The target is a bacterial PaaI family thioesterase: MDGLEFLRSIADGRSPQAPISLTLGFTLVSADPGTVVFEAETGEHLYNPMGTVHGGYFATLLDSALGCAVMSRLREGMAYATAQLNVNLLRPATEATGRLRVVGTAIHIGRTLGTAEAQVVGAHDGKLYAHGTTTCSIFPLQAS

The starting binder is this nanobody: EVQLVESGGGLVQAGGSLRLSCVASGISFGNTAMAWYRQPPGNERDWVATIINTVKFYADSVKGRFTVSRDNAKNTLYLQMNSLEPEDTATYYCWDLIRDIWGQGTLVTVSS

Computed backbone of the complex, before any changes:
């Protein structure tokens, strides 16, 4: 099973969502070659002490979409590891913001390096809340 | 300097169609996050549609009637508006979400 087929199995409900996704309330909803989409909730369980959605939640959303965007272009037998995560937090969110949409897009997939970008937008207001980039190393899985 | 210029607005009867264009100058769009907003007379700007790379999102009020698209070779963002209603009357703006650049707008008037 290559990376895209695995991600589609999650998006289609044939495989479980990642445990962190279930814990925090976001789900992979679609995957295509080089592009993935998550939907994410906002709520008080995600707040910092000042009453807005924690910046770490946005970082988690971005990291998930960035990594999955790279994975969606990987052939069977290939793995990746994140080497760099860049996060820009632009706009605070609260429970009143409602759902968020996260789009991850592969920029470059080479033999040893992959790069991607991602954005977090509000599902009801269309505003940009956060965006980021990743650089991942790409390497073959070893036979056991 | 990056500039966004909207065009294609005008007067149209209810049930009609228009295609709006937003042309970027100074840079290439690439696969950036772009959006359409509209401002009805006397009201705040409302979100209409967003395109991020190939992924498209729509406000509920326009879903099924409007289609956002882009042509990167022409550096142009489009909004195809079908089945127009008087409530669609507004000045329509394009927005580059990453660079935070707005166009100057194009007026759409839908008559009964």
């Amino acid at each position: 099973m290559d990376g895209l087929e695995f991600l589609r199995s999650i998006a289609d409900g044939r495989s479980p969502q990642a445990p962190i996704s279930l814990t925090l309330g976001f789900t992979l909803v679609s995957a295509d070659p080089g592009t993935v989409v998550f939907e994410a909730e906002t709520g008080e369980h995600l707040y910092n002490p000042m009453g807005t959605v924690h910046g770490g939640y946005f970082a988690t959303l971005l990291d998930s979409a960035l990594g999955c965007a790279v994975m969606s272009r990987l052939r069977e037998g290939m793995a990746y590891a994140t080497a760099q995560l860049n996060v820009n937090l632009l706009r605070p969110a609260t429970e009143a913001t409602g759902r968020l949409r996260v789009v991850g897009t592969a920029i470059h997939i080479g033999r040893t390096l992959g790069t991607a970008e991602a954005q977090v937008v509000g599902a009801h207001d269309g505003k940009l809340y956060a965006h980021g980039t990743t650089t991942c190393s790409i390497f073959p899985l070893q036979a056991s | 300097e990056v500039q966004l210029v909207e065009s294609g607005g005008g007067l149209v009867q209810a049930g009609g169609s228009l295609r709006l264009s937003c042309v970027a100058s100074g840079i290439s769009f690439g696969n950036t996050a772009m959006a359409w907003y509209r401002q009805p007379p006397g009201n705040e700007r409302d979100w209409v549609a967003t395109i991020i790379n190939t992924v498209k999102f729509y406000a509920d009020s326009v879903k099924g009637r409007f289609t956002v698209s882009r042509d990167n070779a022409k550096n142009t963002l489009y909004l195809q508006m079908n089945s127009l209603e008087p409530e669609d009357t507004a000045t329509y703006y394009c927005w580059d979400l990453i660079r935070d650049i707005w166009g100057q707008g194009t007026l759409v008037t839908v008559s009964s």

The site combines a face of the target's β-sheet (including Val37, Val103, Thr105, Gln119, Val121 and His131) with its loop from Ala123 to Leu128. The nanobody's CDR2 lies on the sheet, its CDR3 reaches the loop and His131, and its framework residues Tyr37 and Trp47 meet the loop. Numbering is sequential along each chain, with no antibody scheme. The structures are all modeled, so every effect on binding is a prediction rather than a measurement. Each variant is compared with the parent sequence, the best design up to that point.

## Variant 1: Thr50Pro, Leu97Pro

Binder Thr50 in CDR2 grazes the target's Gly126, and Leu97 in CDR3 rests against the target's Leu128. With proline at both, the variant comes out far behind in the prediction. No reliable complex emerges. Proline removes a backbone NH and restricts the chain, so either swap might distort the binding surface.

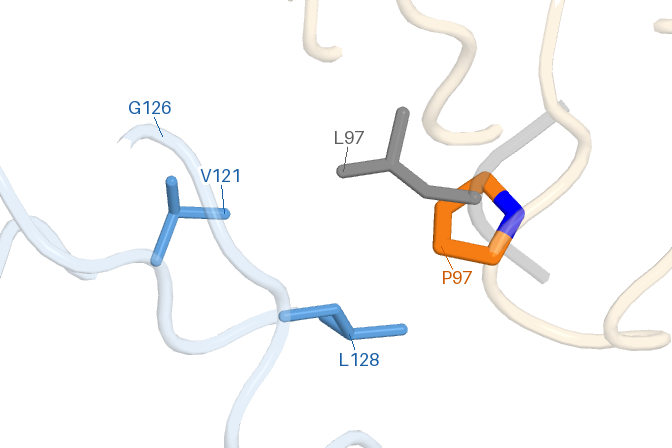
Leu97Pro near the target's Val121, Gly126 and Leu128, with the old side chain gray, the new one orange and target residues blue. The close-ups each come from a single predicted structure, whose polar contacts are dashed; the text follows the consensus of the predictions, so the two can differ.

## Variant 2: Thr32Ser, Lys56Thr

Neither Thr32 in CDR1 nor Lys56 in CDR2 has a lasting contact with the target. The pair is predicted to be harmless but no real gain, so the parent sequence stays. The new residues also stay out of contact, which probably explains the indifference.

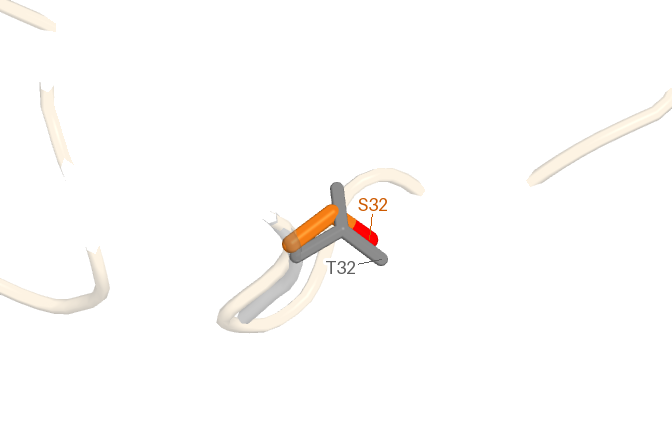
Thr32Ser, with no target residue near enough to draw.

## Variant 3: Asn53Leu, Leu97Ala

Binder Asn53 sits against the target's Thr105, and Leu97 against its Leu128. These swaps are predicted to be very harmful, and the binder finds no dependable placement. Leucine cannot match asparagine's polar side chain, while alanine gives up most of a hydrophobic contact. Either could be responsible.

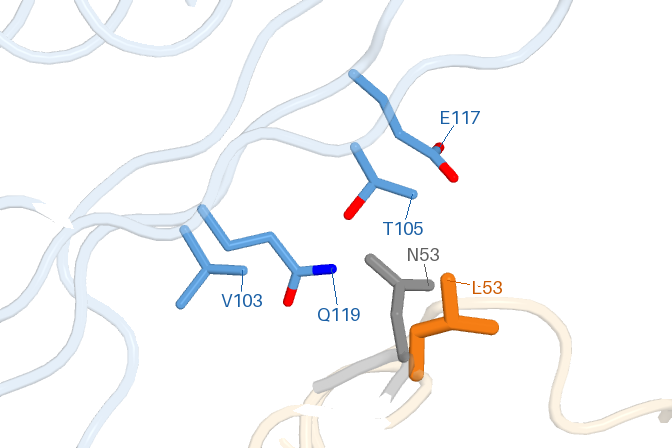
Asn53Leu beside the target's Val103, Thr105, Glu117 and Gln119.

## Variant 4: Thr54Asp, Phe57Leu

In CDR2, Thr54 brushes the target's Thr35, and Phe57 lies across its Arg101 and Val103. The prediction puts this variant about level, and it is not kept. The binder sits differently, though, with Leu57 on the target's Gly34 and Asp54 free. The tie therefore doesn't show that leucine can do the ring's original job.

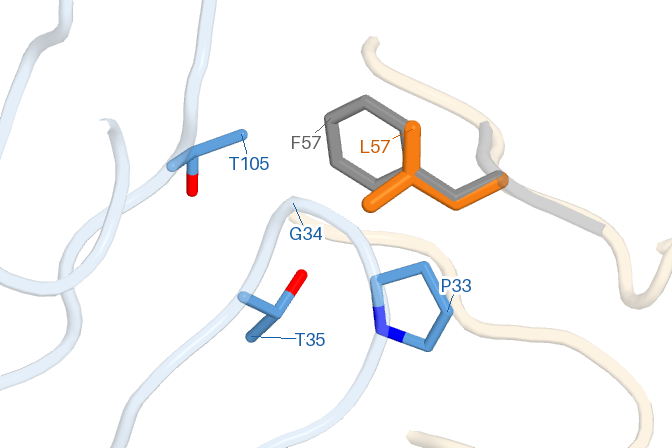
Phe57Leu with the old binder laid onto the new pose, near the target's Pro33, Gly34, Thr35 and Thr105.

## Variant 5: Val55Leu, Phe57Glu

Binder Val55 meets the target's Val37 and Val103, next to where Phe57 covers its Arg101 and Val103. Changing both leaves the variant far behind in the prediction, without a credible complex. Glutamate might pair with arginine, but it would also put a charge on a greasy patch, and leucine may crowd the valines.

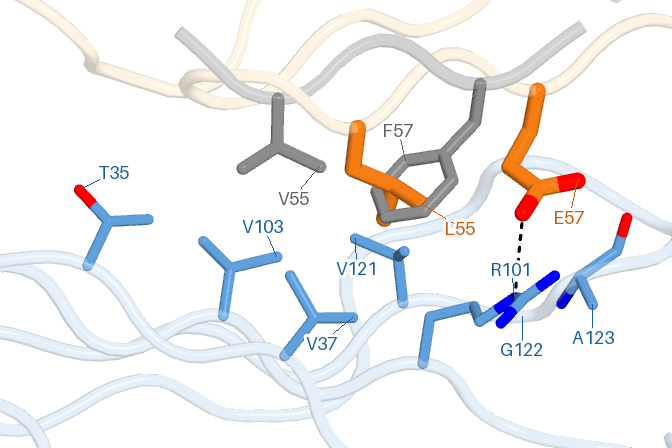
Val55Leu and Phe57Glu among target residues including Val37, Arg101 and Val103.

## Variant 6: Ile52Leu, Val55Ile

Binder Ile52 nestles against the target's Val103, Gln119 and Val121, with Val55 on its Val37 and Val103. The swaps are predicted to be severely harmful, and the docking becomes uncertain. Both preserve hydrophobicity, so shape likely matters: a moved branch or an extra methyl may be too much for a snug fit.

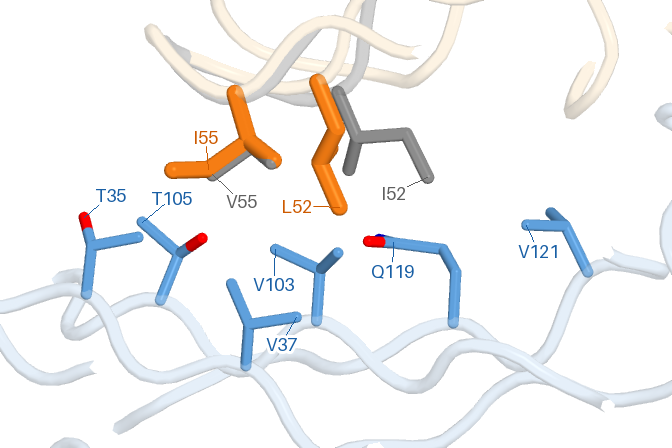
Ile52Leu and Val55Ile laid onto the earlier pose, near the target's Val37, Val103, Gln119 and Val121.

## Variant 7: Asn31Ser, Thr32Ser

In CDR1, Asn31 only skims the target's Glu117, and Thr32 has no steady partner. The double serine comes out ahead in the prediction and becomes the parent sequence. Ser32 hydrogen-bonds to the target's Glu117 and Gln119, Ser31 is free, and binder Ile98 loses the target's His131. Thr32Ser made no such bonds in variant 2, so its neighbors may decide whether the hydroxyl reaches the sheet.

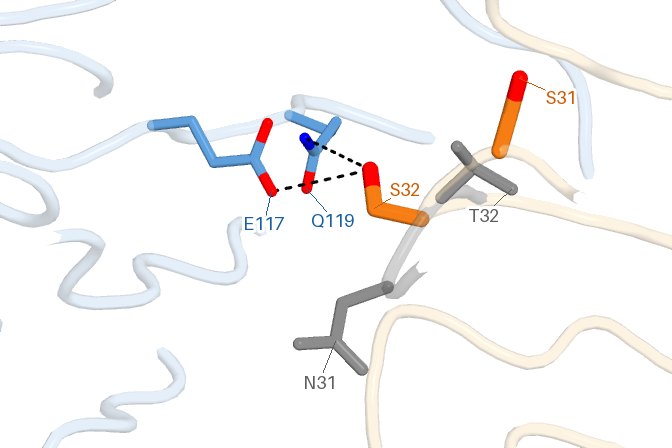
Thr32Ser and Asn31Ser beside the target's Glu117 and Gln119.

## Variant 8: Ser32Ile, Phe57Gly

Binder Ser32 bonds to the target's Glu117 and Gln119, and Phe57 covers its Arg101 and Val103. This pair is predicted to be harmful and is dropped. The binder shifts, Ile32 leans on the target's Gln119 and Val121, and Gly57 makes no steady contact. The new packing apparently can't repay the loss of both hydroxyl and ring.

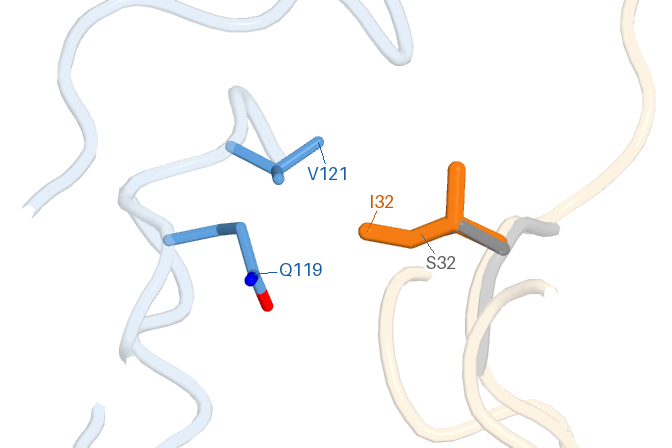
Ser32Ile with the old binder laid onto the new pose, beside the target's Gln119 and Val121.

## Variant 9: Asn53Lys, Leu97Phe

Binder Asn53 both touches and hydrogen-bonds to the target's Thr105, while Leu97 lies on its Leu128. The variant falls far behind in the prediction, with no trustworthy pose. Lysine may be too long to replace the compact amide, though the bulkier residue at 97 could also contribute.

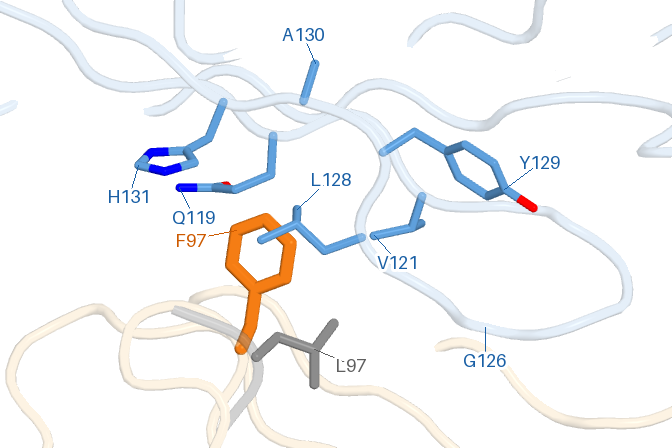
Leu97Phe laid onto the earlier pose, near target residues including Val121, Leu128 and His131.

## Variant 10: Trp95Pro, Leu97Phe

In CDR3, Trp95 rests on the target's Arg91 and Lys127, and Leu97 on its Leu128. Together the swaps are predicted to be helpful, and both are carried forward. Pro95 is out of contact, but Phe97 spans the target's Arg91, Lys127 and Leu128, perhaps using room the tryptophan vacates. Binder Ser31 gains a hydrogen bond to the target's Glu117 and Tyr37 gains one to its Lys127 backbone, while Asn53 loses its bond to the target's Thr105.

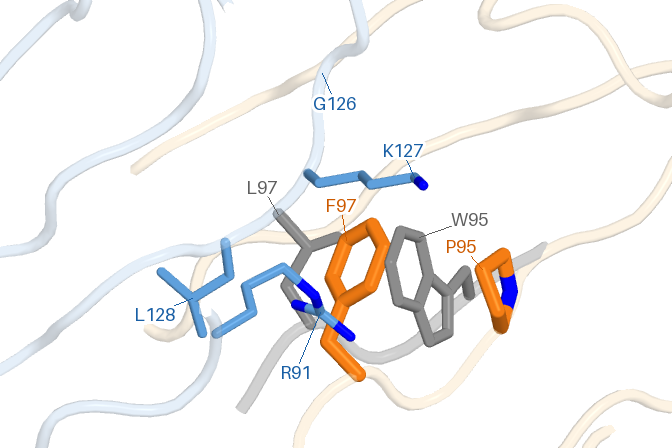
Leu97Phe and Trp95Pro with the old binder laid onto the new pose, near the target's Arg91, Gly126, Lys127 and Leu128.

## Variant 11: Gly30Leu, Phe97Leu

Gly30 in CDR1 has no regular partner, whereas Phe97 contacts the target's Arg91, Lys127 and Leu128. This variant comes out ahead in the prediction and takes over as the parent sequence. Leu30 is free, and Leu97 touches just the target's Leu128. The new bonds from Ser31 and Tyr37 vanish, but Asn53 now bonds to the target's Thr105 and Glu117. Better seating of CDR2 may outweigh the ring's broader contact, although neither swap is isolated.

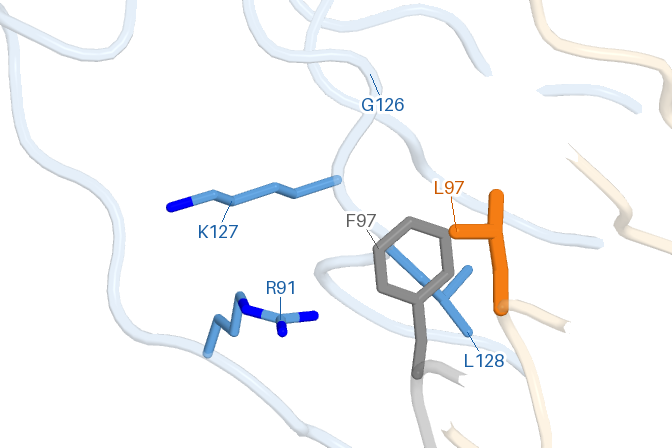
Phe97Leu beside the target's Arg91, Gly126, Lys127 and Leu128.

## Variant 12: Asn53Gly, Ile98Thr

Binder Asn53 bonds to the target's Thr105 and Glu117, and Ile98 is back against its His131. Trimming both is predicted to be harmful, so the parent sequence stands. Gly53 loses contact, and Thr98 only grazes the target's Leu128 and His131. The cost plausibly reflects lost hydrogen bonds, thinner packing or both.

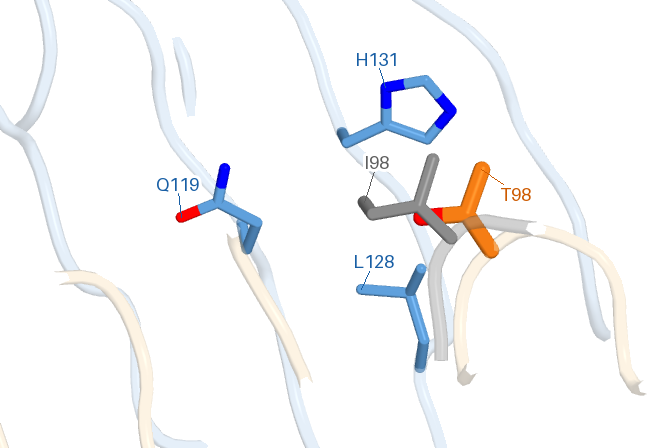
Ile98Thr near the target's Gln119, Leu128 and His131.

## Variant 13: Val55Pro, Leu97Phe

Binder Val55 sits on the target's Val37 and Val103, and Leu97 on its Leu128. The result is far behind in the prediction and yields no convincing complex. Phe97 was accommodated in variant 10, so suspicion falls mainly on proline, which could bend CDR2 away from the valines.

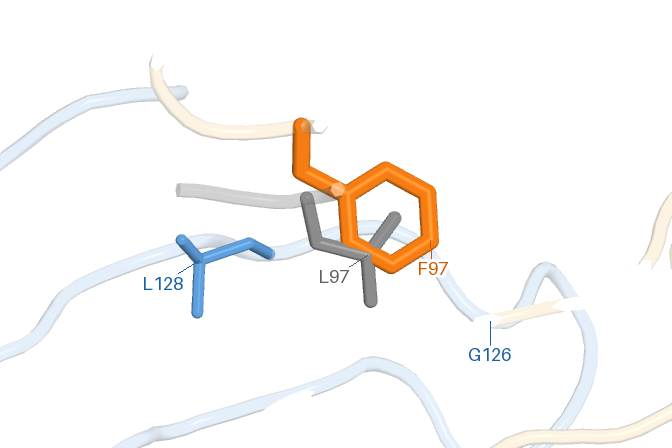
Leu97Phe laid onto the earlier pose, by the target's Gly126 and Leu128.

## Variant 14: Phe29Ser, Arg99Lys

Phe29 in CDR1 and Arg99 in CDR3 both lack steady target contacts. The swaps are predicted to be helpful and join the parent sequence. Neither new residue engages the target, so the contacts don't explain the gain.

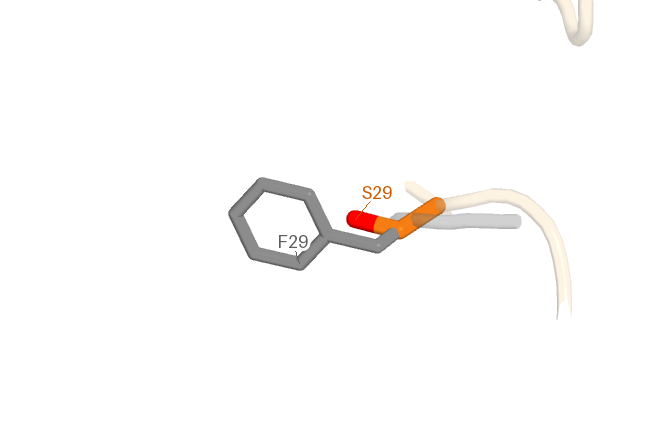
Phe29Ser, with no target residue within drawing range.

## Variant 15: Leu30Ser, Ser32Thr

Binder Leu30 is out of contact, while Ser32 hydrogen-bonds to the target's Gln119. The variant comes out behind in the prediction and is set aside. Neither new residue holds a contact, though backbone hydrogen bonds appear between binder Ser31 and target Gln119, and between binder Leu97 and target Arg91. Threonine's methyl may hinder placement of the hydroxyl, but an effect of position 30 can't be excluded.

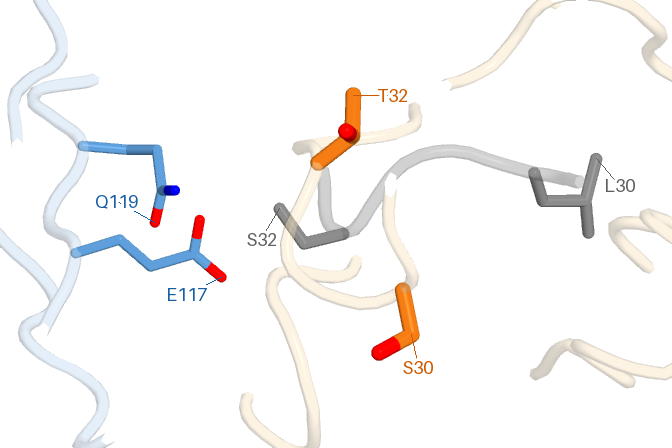
Ser32Thr and Leu30Ser near the target's Glu117 and Gln119.

## Variant 16: Phe57Gln, Leu97Ser

Binder Phe57 now covers the target's Val37, Arg101 and Val103, and Leu97 still meets its Leu128. Making both polar is predicted to be very harmful, leaving no settled binding mode. Hydrophobic contact is probably lost on the sheet and the loop at once.

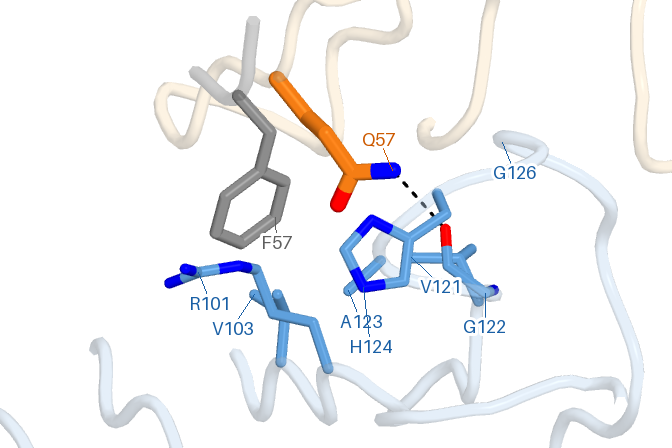
Phe57Gln among target residues including Arg101, Val103 and Val121.

## Variant 17: Ile52His, Val55Ile

Binder Ile52 fits against the target's Val103, Gln119 and Val121, and Val55 against its Val37 and Val103. The prediction places this variant far behind, with no dependable pose. A flat, polar histidine seems ill suited to the valines, but Val55Ile is shared with variant 6 and could account for both results.

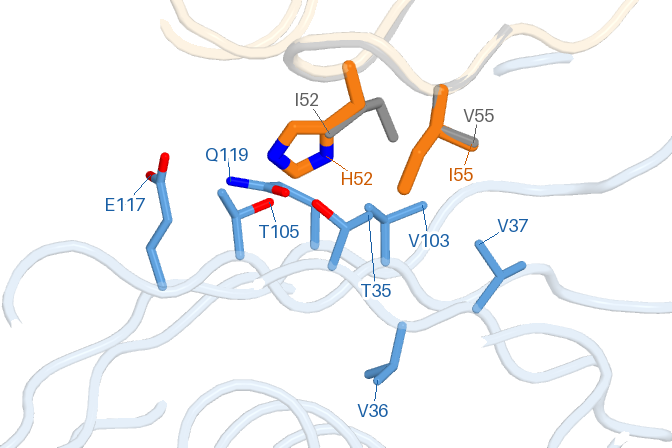
Ile52His and Val55Ile laid onto the earlier pose, near target residues including Val37, Val103 and Gln119.

## Variant 18: Ile52Ser, Leu97Phe

Binder Ile52 contacts the target's Val103, Gln119 and Val121, and Leu97 its Leu128. The combination is predicted to be strongly harmful, and no reliable complex forms. Since Phe97 can be tolerated, the likelier cause is serine leaving a gap over the target's valines.

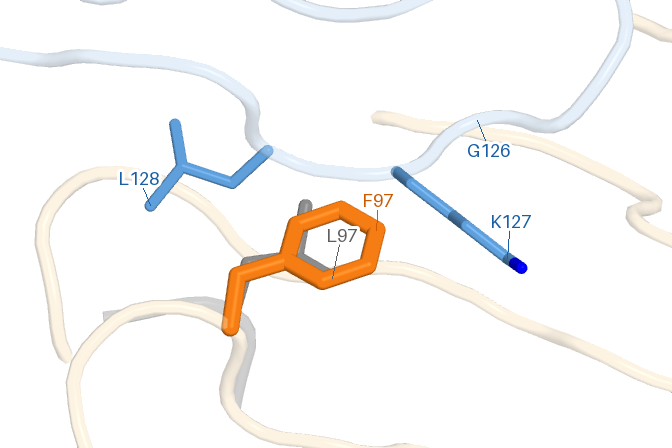
Leu97Phe laid onto the earlier pose, beside the target's Gly126, Lys127 and Leu128.

## What this target wants

The best design is variant 14, far ahead of the start in the prediction and with a confidently modeled interface. It carries Phe29Ser, Gly30Leu, Asn31Ser, Thr32Ser, Trp95Pro and Arg99Lys.

Its sequence is: EVQLVESGGGLVQAGGSLRLSCVASGISSLSSAMAWYRQPPGNERDWVATIINTVKFYADSVKGRFTVSRDNAKNTLYLQMNSLEPEDTATYYCPDLIKDIWGQGTLVTVSS

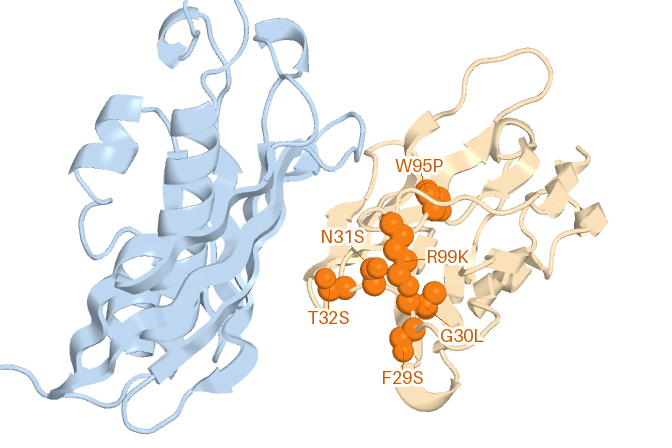
The final complex, with the target pale blue, the binder pale orange and side chains that differ from the start as orange spheres.

The predictions favor a closely fitted hydrophobic CDR2, with Ile52, Val55 and Phe57 covering the target's Val37, Arg101, Val103 and Val121. Beside that patch they favor small hydrogen-bonding side chains: Asn53 for the target's Thr105 and Glu117, and Ser32 for its Gln119. In CDR3 they favor hydrophobic Leu97 and Ile98 against the target's Leu128 and His131, with phenylalanine workable at 97 in a variant that also has Pro95. Framework Tyr37 bonds to the backbone of the target's Asp125 and Gly126, and Trp47 lies against the same residues, though neither is varied.

The predictions argue against reshaping binder positions 52 and 55, replacing the amide at 53, putting polar residues at 57, or shrinking 97 and 98. Because the swaps all come in pairs, these preferences are inferred from patterns. The predicted gains come from changes in CDR1 and CDR3 around an untouched CDR2.